# Fitting a nanobody to Ribonuclease D

The surface this nanobody covers on Ribonuclease D, from Hyphomicrobiales, is a patch of helices and loops. A tryptophan, two valines and a leucine give it a hydrophobic face, with charged side chains nearby.

Target sequence, possibly one domain of the protein: MRRGVDRDPATLPKLDKPRGNGNTGATVELLKVLLRMTSEKHAVASKVIATVDDLEQIAADDEADVAAMHGWRRELFGESALALKHGKLALAIEKGRVIGTERK

Starting nanobody: QVQLQESGGGLVQPGGSLRLSCAASGSSRIIDVMGWYRQAPGKQREPVAISHIGGFTIYAEPVKGRFTISRDNAQNKVYLQMNSLKPEDTAVYYCWLEYENPRNQSWGQGTQVTVSS

The two are predicted to dock like this:
Amino acid sequence: MRRGVDRDPATLPKLDKPRGNGNTGATVELLKVLLRMTSEKHAVASKVIATVDDLEQIAADDEADVAAMHGWRRELFGESALALKHGKLALAIEKGRVIGTERK
Amino acid sequence: QVQLQESGGGLVQPGGSLRLSCAASGSSRIIDVMGWYRQAPGKQREPVAISHIGGFTIYAEPVKGRFTISRDNAQNKVYLQMNSLKPEDTAVYYCWLEYENPRNQSWGQGTQVTVSS
Repeated sequence: MRRGVDRDPATLPKLDKPRGNGNTGATVELLKVLLRMTSEKHAVASKVIATVDDLEQIAADDEADVAAMHGWRRELFGESALALKHGKLALAIEKGRVIGTERK
Repeated sequence: QVQLQESGGGLVQPGGSLRLSCAASGSSRIIDVMGWYRQAPGKQREPVAISHIGGFTIYAEPVKGRFTISRDNAQNKVYLQMNSLKPEDTAVYYCWLEYENPRNQSWGQGTQVTVSS
């Protein structure tokens, strides 16, 4: 008698990959949205502006020494990233599009 | 390793025009990003116009519509046509580029642009 013991895939352990430090994960996700918006606005590939590693460092440190915080990348993205991080810029949906709006 | 030579700066009256030129030498590598930064007295150096080899260009807001960047990819030259110049455009203008990755940058020595009566 063959009673196949099929392992249900739901009983397998999930593989979790740690990302960033634990206190900045949601901030990094907001920064990713901002980066995508910037990329689309200027027709510049996201990775030319900033990497995920850059975003993690920015989330953790206002003075992060990454490419995204210098020069033309800072003008395009990095200043807005700090504004978003500190609540001076908010992201919202308006007429089906994600927009940035100033906060007081 | 990559050397940059600017030319075309000078003194001009408000409303006038100048054309800056820059040649990159010392490497046969493809240079992805070239452009211009400027530094006014007492201020931090700021980007003016950036040209990516893939065709995108970026202009600082104060210069949009007045300045035009162009490049010669075969000779690794970049140009900045500056029209309708204002006293606020007075600065040292630096040719600049990145090659291979953002940490590999080269800067020219700068050329003075002065807009004054």

Numbering is sequential along each chain, not by an antibody scheme. The target's Trp72 meets the binder's Ile50 and Ile58 in CDR2, Trp96 in CDR3 and Pro47 in the framework, and its backbone hydrogen-bonds to binder Tyr37. Next door, target Arg73 forms a salt bridge with binder Glu98.

All structures and effects here are computed, so each verdict comes from a modelled interface rather than an experiment. Each mutant is compared with the parent sequence, meaning the best design up to that point.

## 1. I50V + F56T + E98L

In the binder, Ile50 rests on target Trp72, Phe56 in CDR2 on Val44, and Glu98 pairs with Arg73. Is I50V + F56T + E98L harmful or helpful to the complex?

Result: Very harmful, the prediction says. No reliable binding position emerges. Trimming two hydrophobic side chains while removing a salt bridge probably costs too much, though the effects cannot be separated.

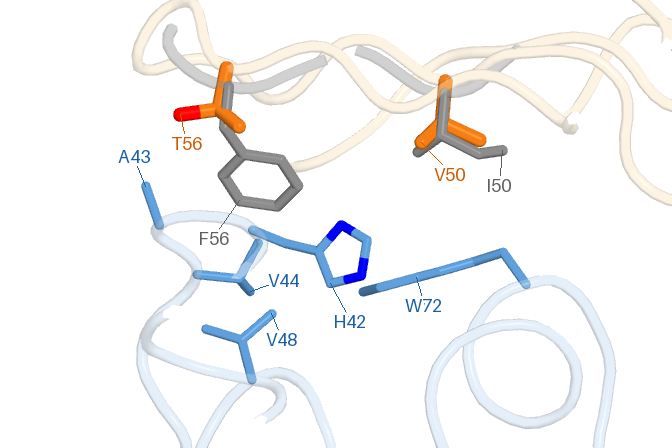
F56T and I50V overlaid on the parent's pose, with old side chains gray, new ones orange and target residues, including Val44 and Trp72, blue. Each close-up shows one of several predicted models, with close polar atoms joined by dashes; some don't hold up in repeat predictions, and the text doesn't count them.

## 2. I50L + P102S

Binder Ile50 contacts target Trp72, while Pro102 in CDR3 lies against Ala67 and Arg73. Does I50L + P102S gain or lose affinity?

Result: It loses a great deal of predicted affinity, and its placement is uncertain. Leucine is as hydrophobic as isoleucine but branches differently, and serine may loosen a loop that proline held in shape.

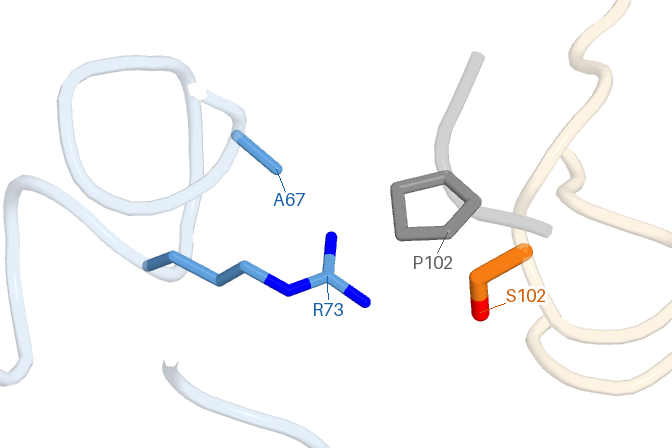
P102S overlaid on the parent's pose, beside target Ala67 and Arg73.

## 3. I50R + P102Q

Would I50R + P102Q, changing the same binder contacts with target Trp72, Ala67 and Arg73, likely compromise the hold?

Result: Yes, it is expected to weaken severely. The mutant finds no convincing position. Arginine can stack on tryptophan, but its charge may be costly to bury here, and glutamine lacks proline's rigidity.

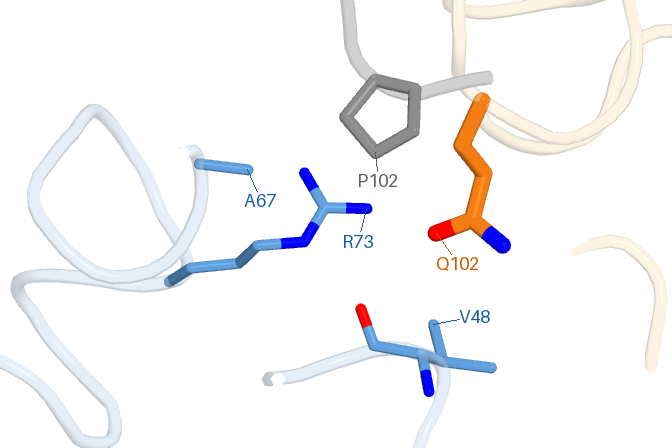
P102Q superimposed on the parent's pose, with target Val48, Ala67 and Arg73.

## 4. I50L + E98K + P102E

Binder Glu98 and Pro102 both meet target Arg73, and Ile50 meets Trp72. Does I50L + E98K + P102E help or harm the complex?

Result: It does great harm to the modelled complex, leaving no trustworthy contacts. Lysine would face Arg73 with a like charge, and the new glutamate at 102 apparently cannot make up for the other changes.

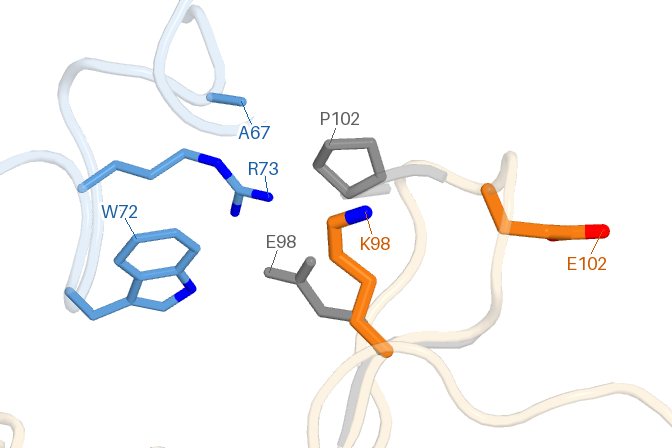
E98K and P102E overlaid on the parent's pose, near target Ala67, Trp72 and Arg73.

## 5. F56N + I58L + E98I

Binder Ile58 spans target Val44, Trp72 and Leu76, Phe56 covers Val44, and Glu98 pairs with Arg73. Is affinity gained or lost with F56N + I58L + E98I?

Result: Computed affinity falls sharply, and the binding geometry is unresolved. A plausible cause is mismatched chemistry, with a polar amide facing valine and a hydrocarbon facing arginine.

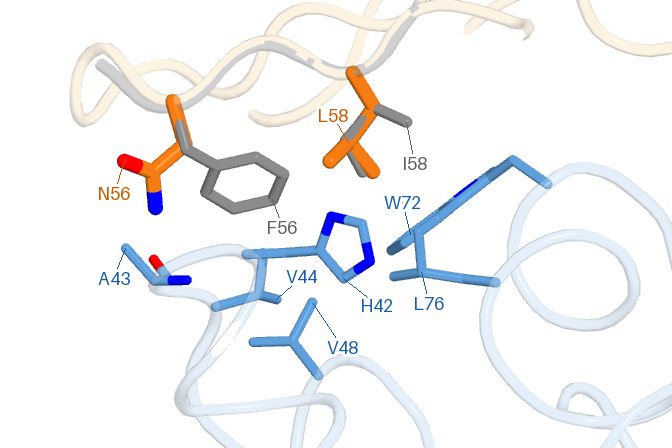
I58L and F56N set on the parent's pose, near target Val44, Trp72 and Leu76.

## 6. I50V + F56N + P102L

Binder Ile50 touches target Trp72, Phe56 touches Val44, and Pro102 touches Ala67 and Arg73. Is I50V + F56N + P102L likely to loosen the binder's grip?

Result: Yes, a weaker grip is predicted, with no dependable placement. Keeping Glu98 is not enough, which suggests that its salt bridge needs the surrounding packing.

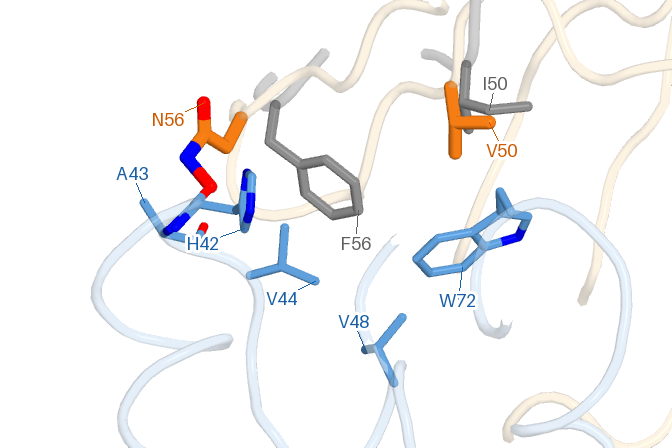
F56N and I50V with target Val44, Val48 and Trp72.

## 7. I50V + F56N + I58Y

Together, binder Ile50, Phe56 and Ile58 cover target Val44, Trp72 and Leu76. Is I50V + F56N + I58Y helpful or harmful?

Result: Harmful, by the calculation, and the new contacts are uncertain. An aromatic ring at 58 does not seem to replace the packing given up at 50 and 56.

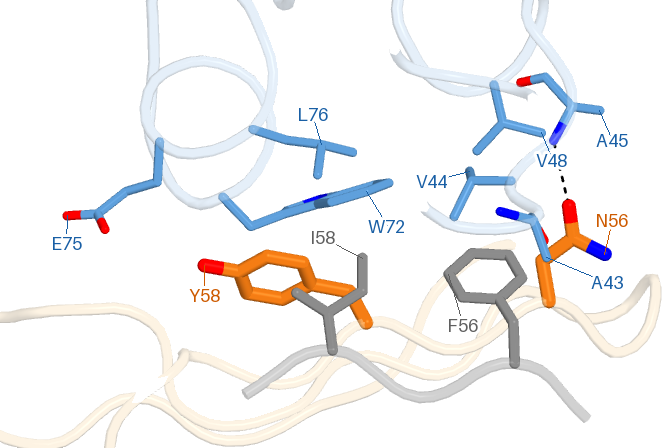
I58Y and F56N with target Val44, Trp72, Glu75 and Leu76.

## 8. F56Y + I58V

Binder Phe56 and Ile58 share target Val44, and Ile58 also reaches Trp72 and Leu76. Does F56Y + I58V raise or lower affinity?

Result: It lowers predicted affinity greatly, and no clear binding mode remains. The mutations add just a hydroxyl and remove a single carbon, hinting at a closely fitted patch.

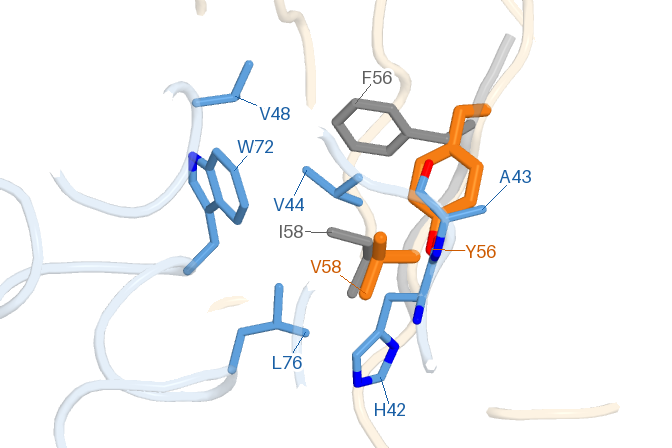
I58V and F56Y overlaid on the parent's pose, near target Val44, Trp72 and Leu76.

## 9. D32N + Y99F

Neither binder Asp32 in CDR1 nor Tyr99 in CDR3 touches the target consistently. Would D32N + Y99F compromise the hold?

Result: Unlikely; the hold is predicted to tighten, and this mutant becomes the parent sequence. The new residues also lack lasting contacts, but binder Glu98 gains a hydrogen bond to target Trp72. Removing a charge and a hydroxyl may help indirectly, by shifting the loops.

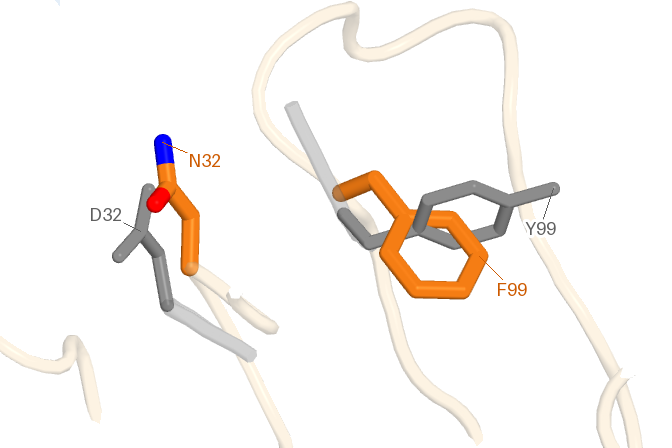
D32N and Y99F, with no target residue near enough to draw.

## 10. F56W + I58L + E98M

Binder Phe56 now touches target Val44 and Val48, Ile58 spans Val44, Trp72 and Leu76, and Glu98 engages Trp72 and Arg73. Does F56W + I58L + E98M harm or help the complex?

Result: It is predicted to harm it badly, leaving the binder's position in doubt. Methionine cannot form the salt bridge, and tryptophan may be too bulky beside the valines.

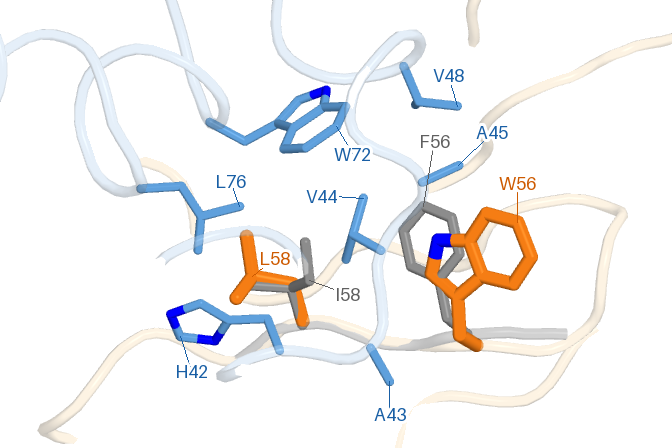
F56W and I58L superimposed on the parent's pose, near target Val44, Val48, Trp72 and Leu76.

## 11. V33G + G54D + N101D

Binder Val33 in CDR1 only grazes target Trp72, while Gly54 in CDR2 and Asn101 in CDR3 make no regular contact. Does V33G + G54D + N101D gain or lose affinity?

Result: It gains predicted affinity and is carried forward as the parent sequence. Asp54 brushes target Val48, while Gly33 and Asp101 have no stable partners. Binder His52 now rests on Val48 and Phe56 reaches Trp72, although Glu98 loses its hydrogen bond to Trp72. CDR2 may be settling more snugly, but no single mutation can be credited.

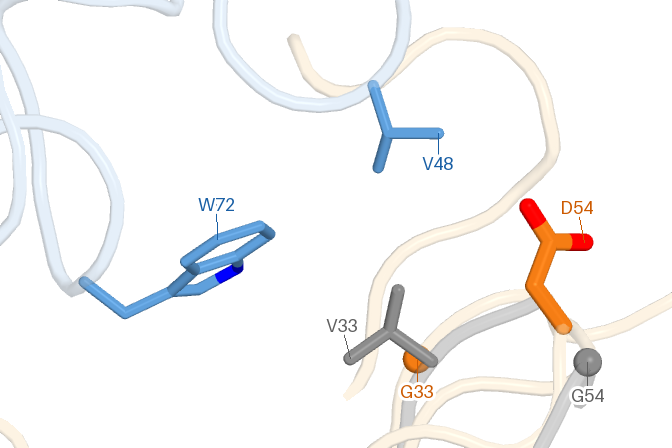
G54D and V33G with target Val48 and Trp72.

## 12. F56I + P102F

Binder Phe56 now bridges target Val44, Val48 and Trp72, and Pro102 still meets Ala67 and Arg73. Would F56I + P102F weaken the hold?

Result: Yes, the modelled hold is far weaker, with no reliable arrangement. Isoleucine probably cannot match the ring's reach, and phenylalanine may crowd the spot that proline occupied.

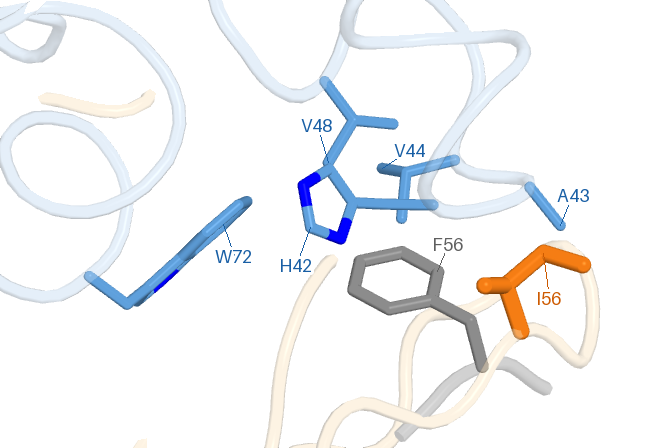
F56I with target Val44, Val48 and Trp72.

## 13. I50F + I58A

In this parent sequence, binder Ile50 sits on target Trp72 and Ile58 on Leu76. Is I50F + I58A harmful or helpful?

Result: Very harmful in the prediction. Phe50 still meets Trp72, but Ala58 keeps no consistent contact. Binder Tyr37 loses its hydrogen bond to the Trp72 backbone, and Phe56 leaves Val48. Extra bulk at one site and a gap at the other may tilt the binder.

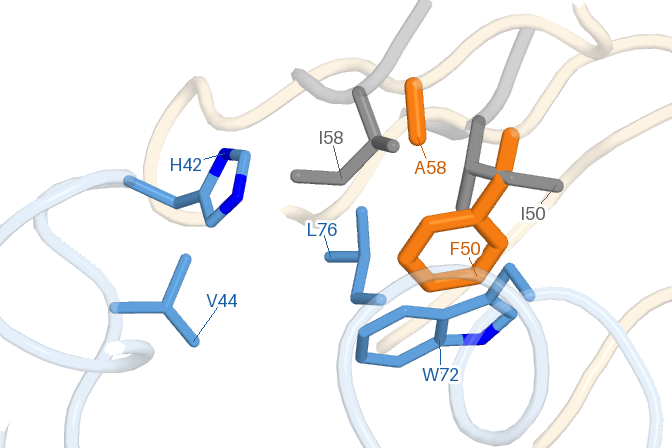
I58A and I50F with target Val44, Trp72 and Leu76.

## 14. I50V + I58M

Does I50V + I58M, replacing the same two binder isoleucines against target Trp72 and Leu76, gain or lose affinity?

Result: It loses computed affinity. Val50 stays on Trp72 and Met58 reaches both Glu75 and Leu76, yet binder Phe56 loses Val48. The longer reach at 58 may come at the expense of the neighbouring fit.

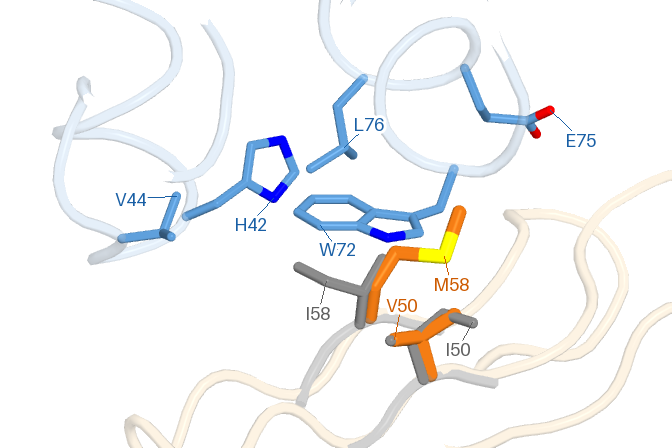
I58M and I50V with target Trp72, Glu75 and Leu76.

## 15. H52T + F56R + E98Y

Binder His52 leans on target Val48, Phe56 on Val44, Val48 and Trp72, and Glu98 pairs with Arg73. Would H52T + F56R + E98Y compromise the grip?

Result: Yes, a much weaker grip is expected, and the binder cannot be placed with confidence. Likely causes include putting a charge against the valines and taking away the partner of Arg73.

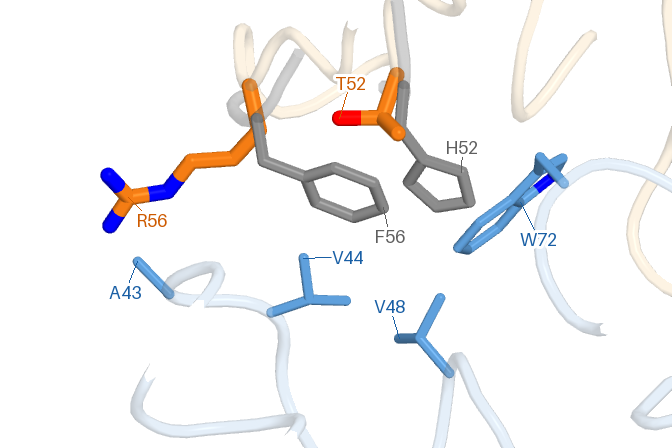
F56R and H52T overlaid on the parent's pose, near target Val44, Val48 and Trp72.

## 16. I50T + D54E

Binder Ile50 presses against target Trp72, and Asp54 lightly touches Val48. Does I50T + D54E help or harm the complex?

Result: It harms the predicted complex. Thr50 retains Trp72, binder Ile58 regains it, and Glu54 skims Ala45 and Val48. However, binder Glu46 comes close to target Glu75. Repulsion between those acids, or a more polar position 50, could explain the loss.

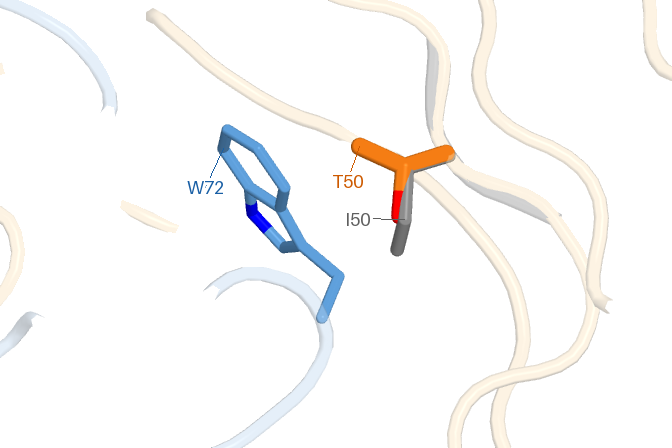
I50T beside target Trp72, with the parent binder overlaid on the mutant's pose.

## What this target wants

The best design is mutant 11, carrying D32N + V33G + G54D + Y99F + N101D: QVQLQESGGGLVQPGGSLRLSCAASGSSRIINGMGWYRQAPGKQREPVAISHIDGFTIYAEPVKGRFTISRDNAQNKVYLQMNSLKPEDTAVYYCWLEFEDPRNQSWGQGTQVTVSS

Its predicted binding is far better than the starting nanobody's, and its interface is modelled with moderate confidence.

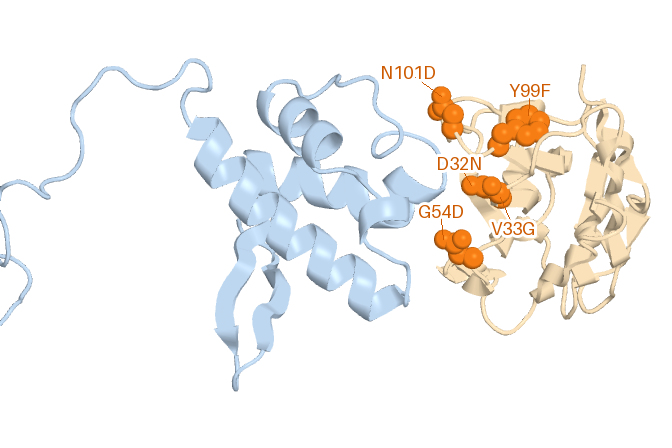
The whole final complex, with the target pale blue, the binder pale orange and side chains that differ from the start as orange spheres.

The predictions favor a closely fitted hydrophobic surface around target Trp72, supplied by binder Pro47, Ile50, Phe56 and Trp96, with Tyr37 hydrogen-bonding to its backbone. The phenyl ring at 56 also covers target Val44 and Val48, His52 adds to the Val48 contact, and Ile58 covers Leu76.

For the charged residues, they favor an acid at binder position 98 facing target Arg73, with compact Pro102 against Ala67 and Arg73. Binder Arg103 adds a salt bridge and a backbone hydrogen bond to target Asp65, though no mutant tests it.

The changes to avoid are those that resize or add polarity to the hydrophobic cluster, or remove the Glu98 charge. Every mutant altering position 50, 56, 58, 98 or 102 fares worse, although mutations always come in groups, so individual blame is uncertain. The predictions favor keeping this core and adjusting loop residues that make little or no contact themselves.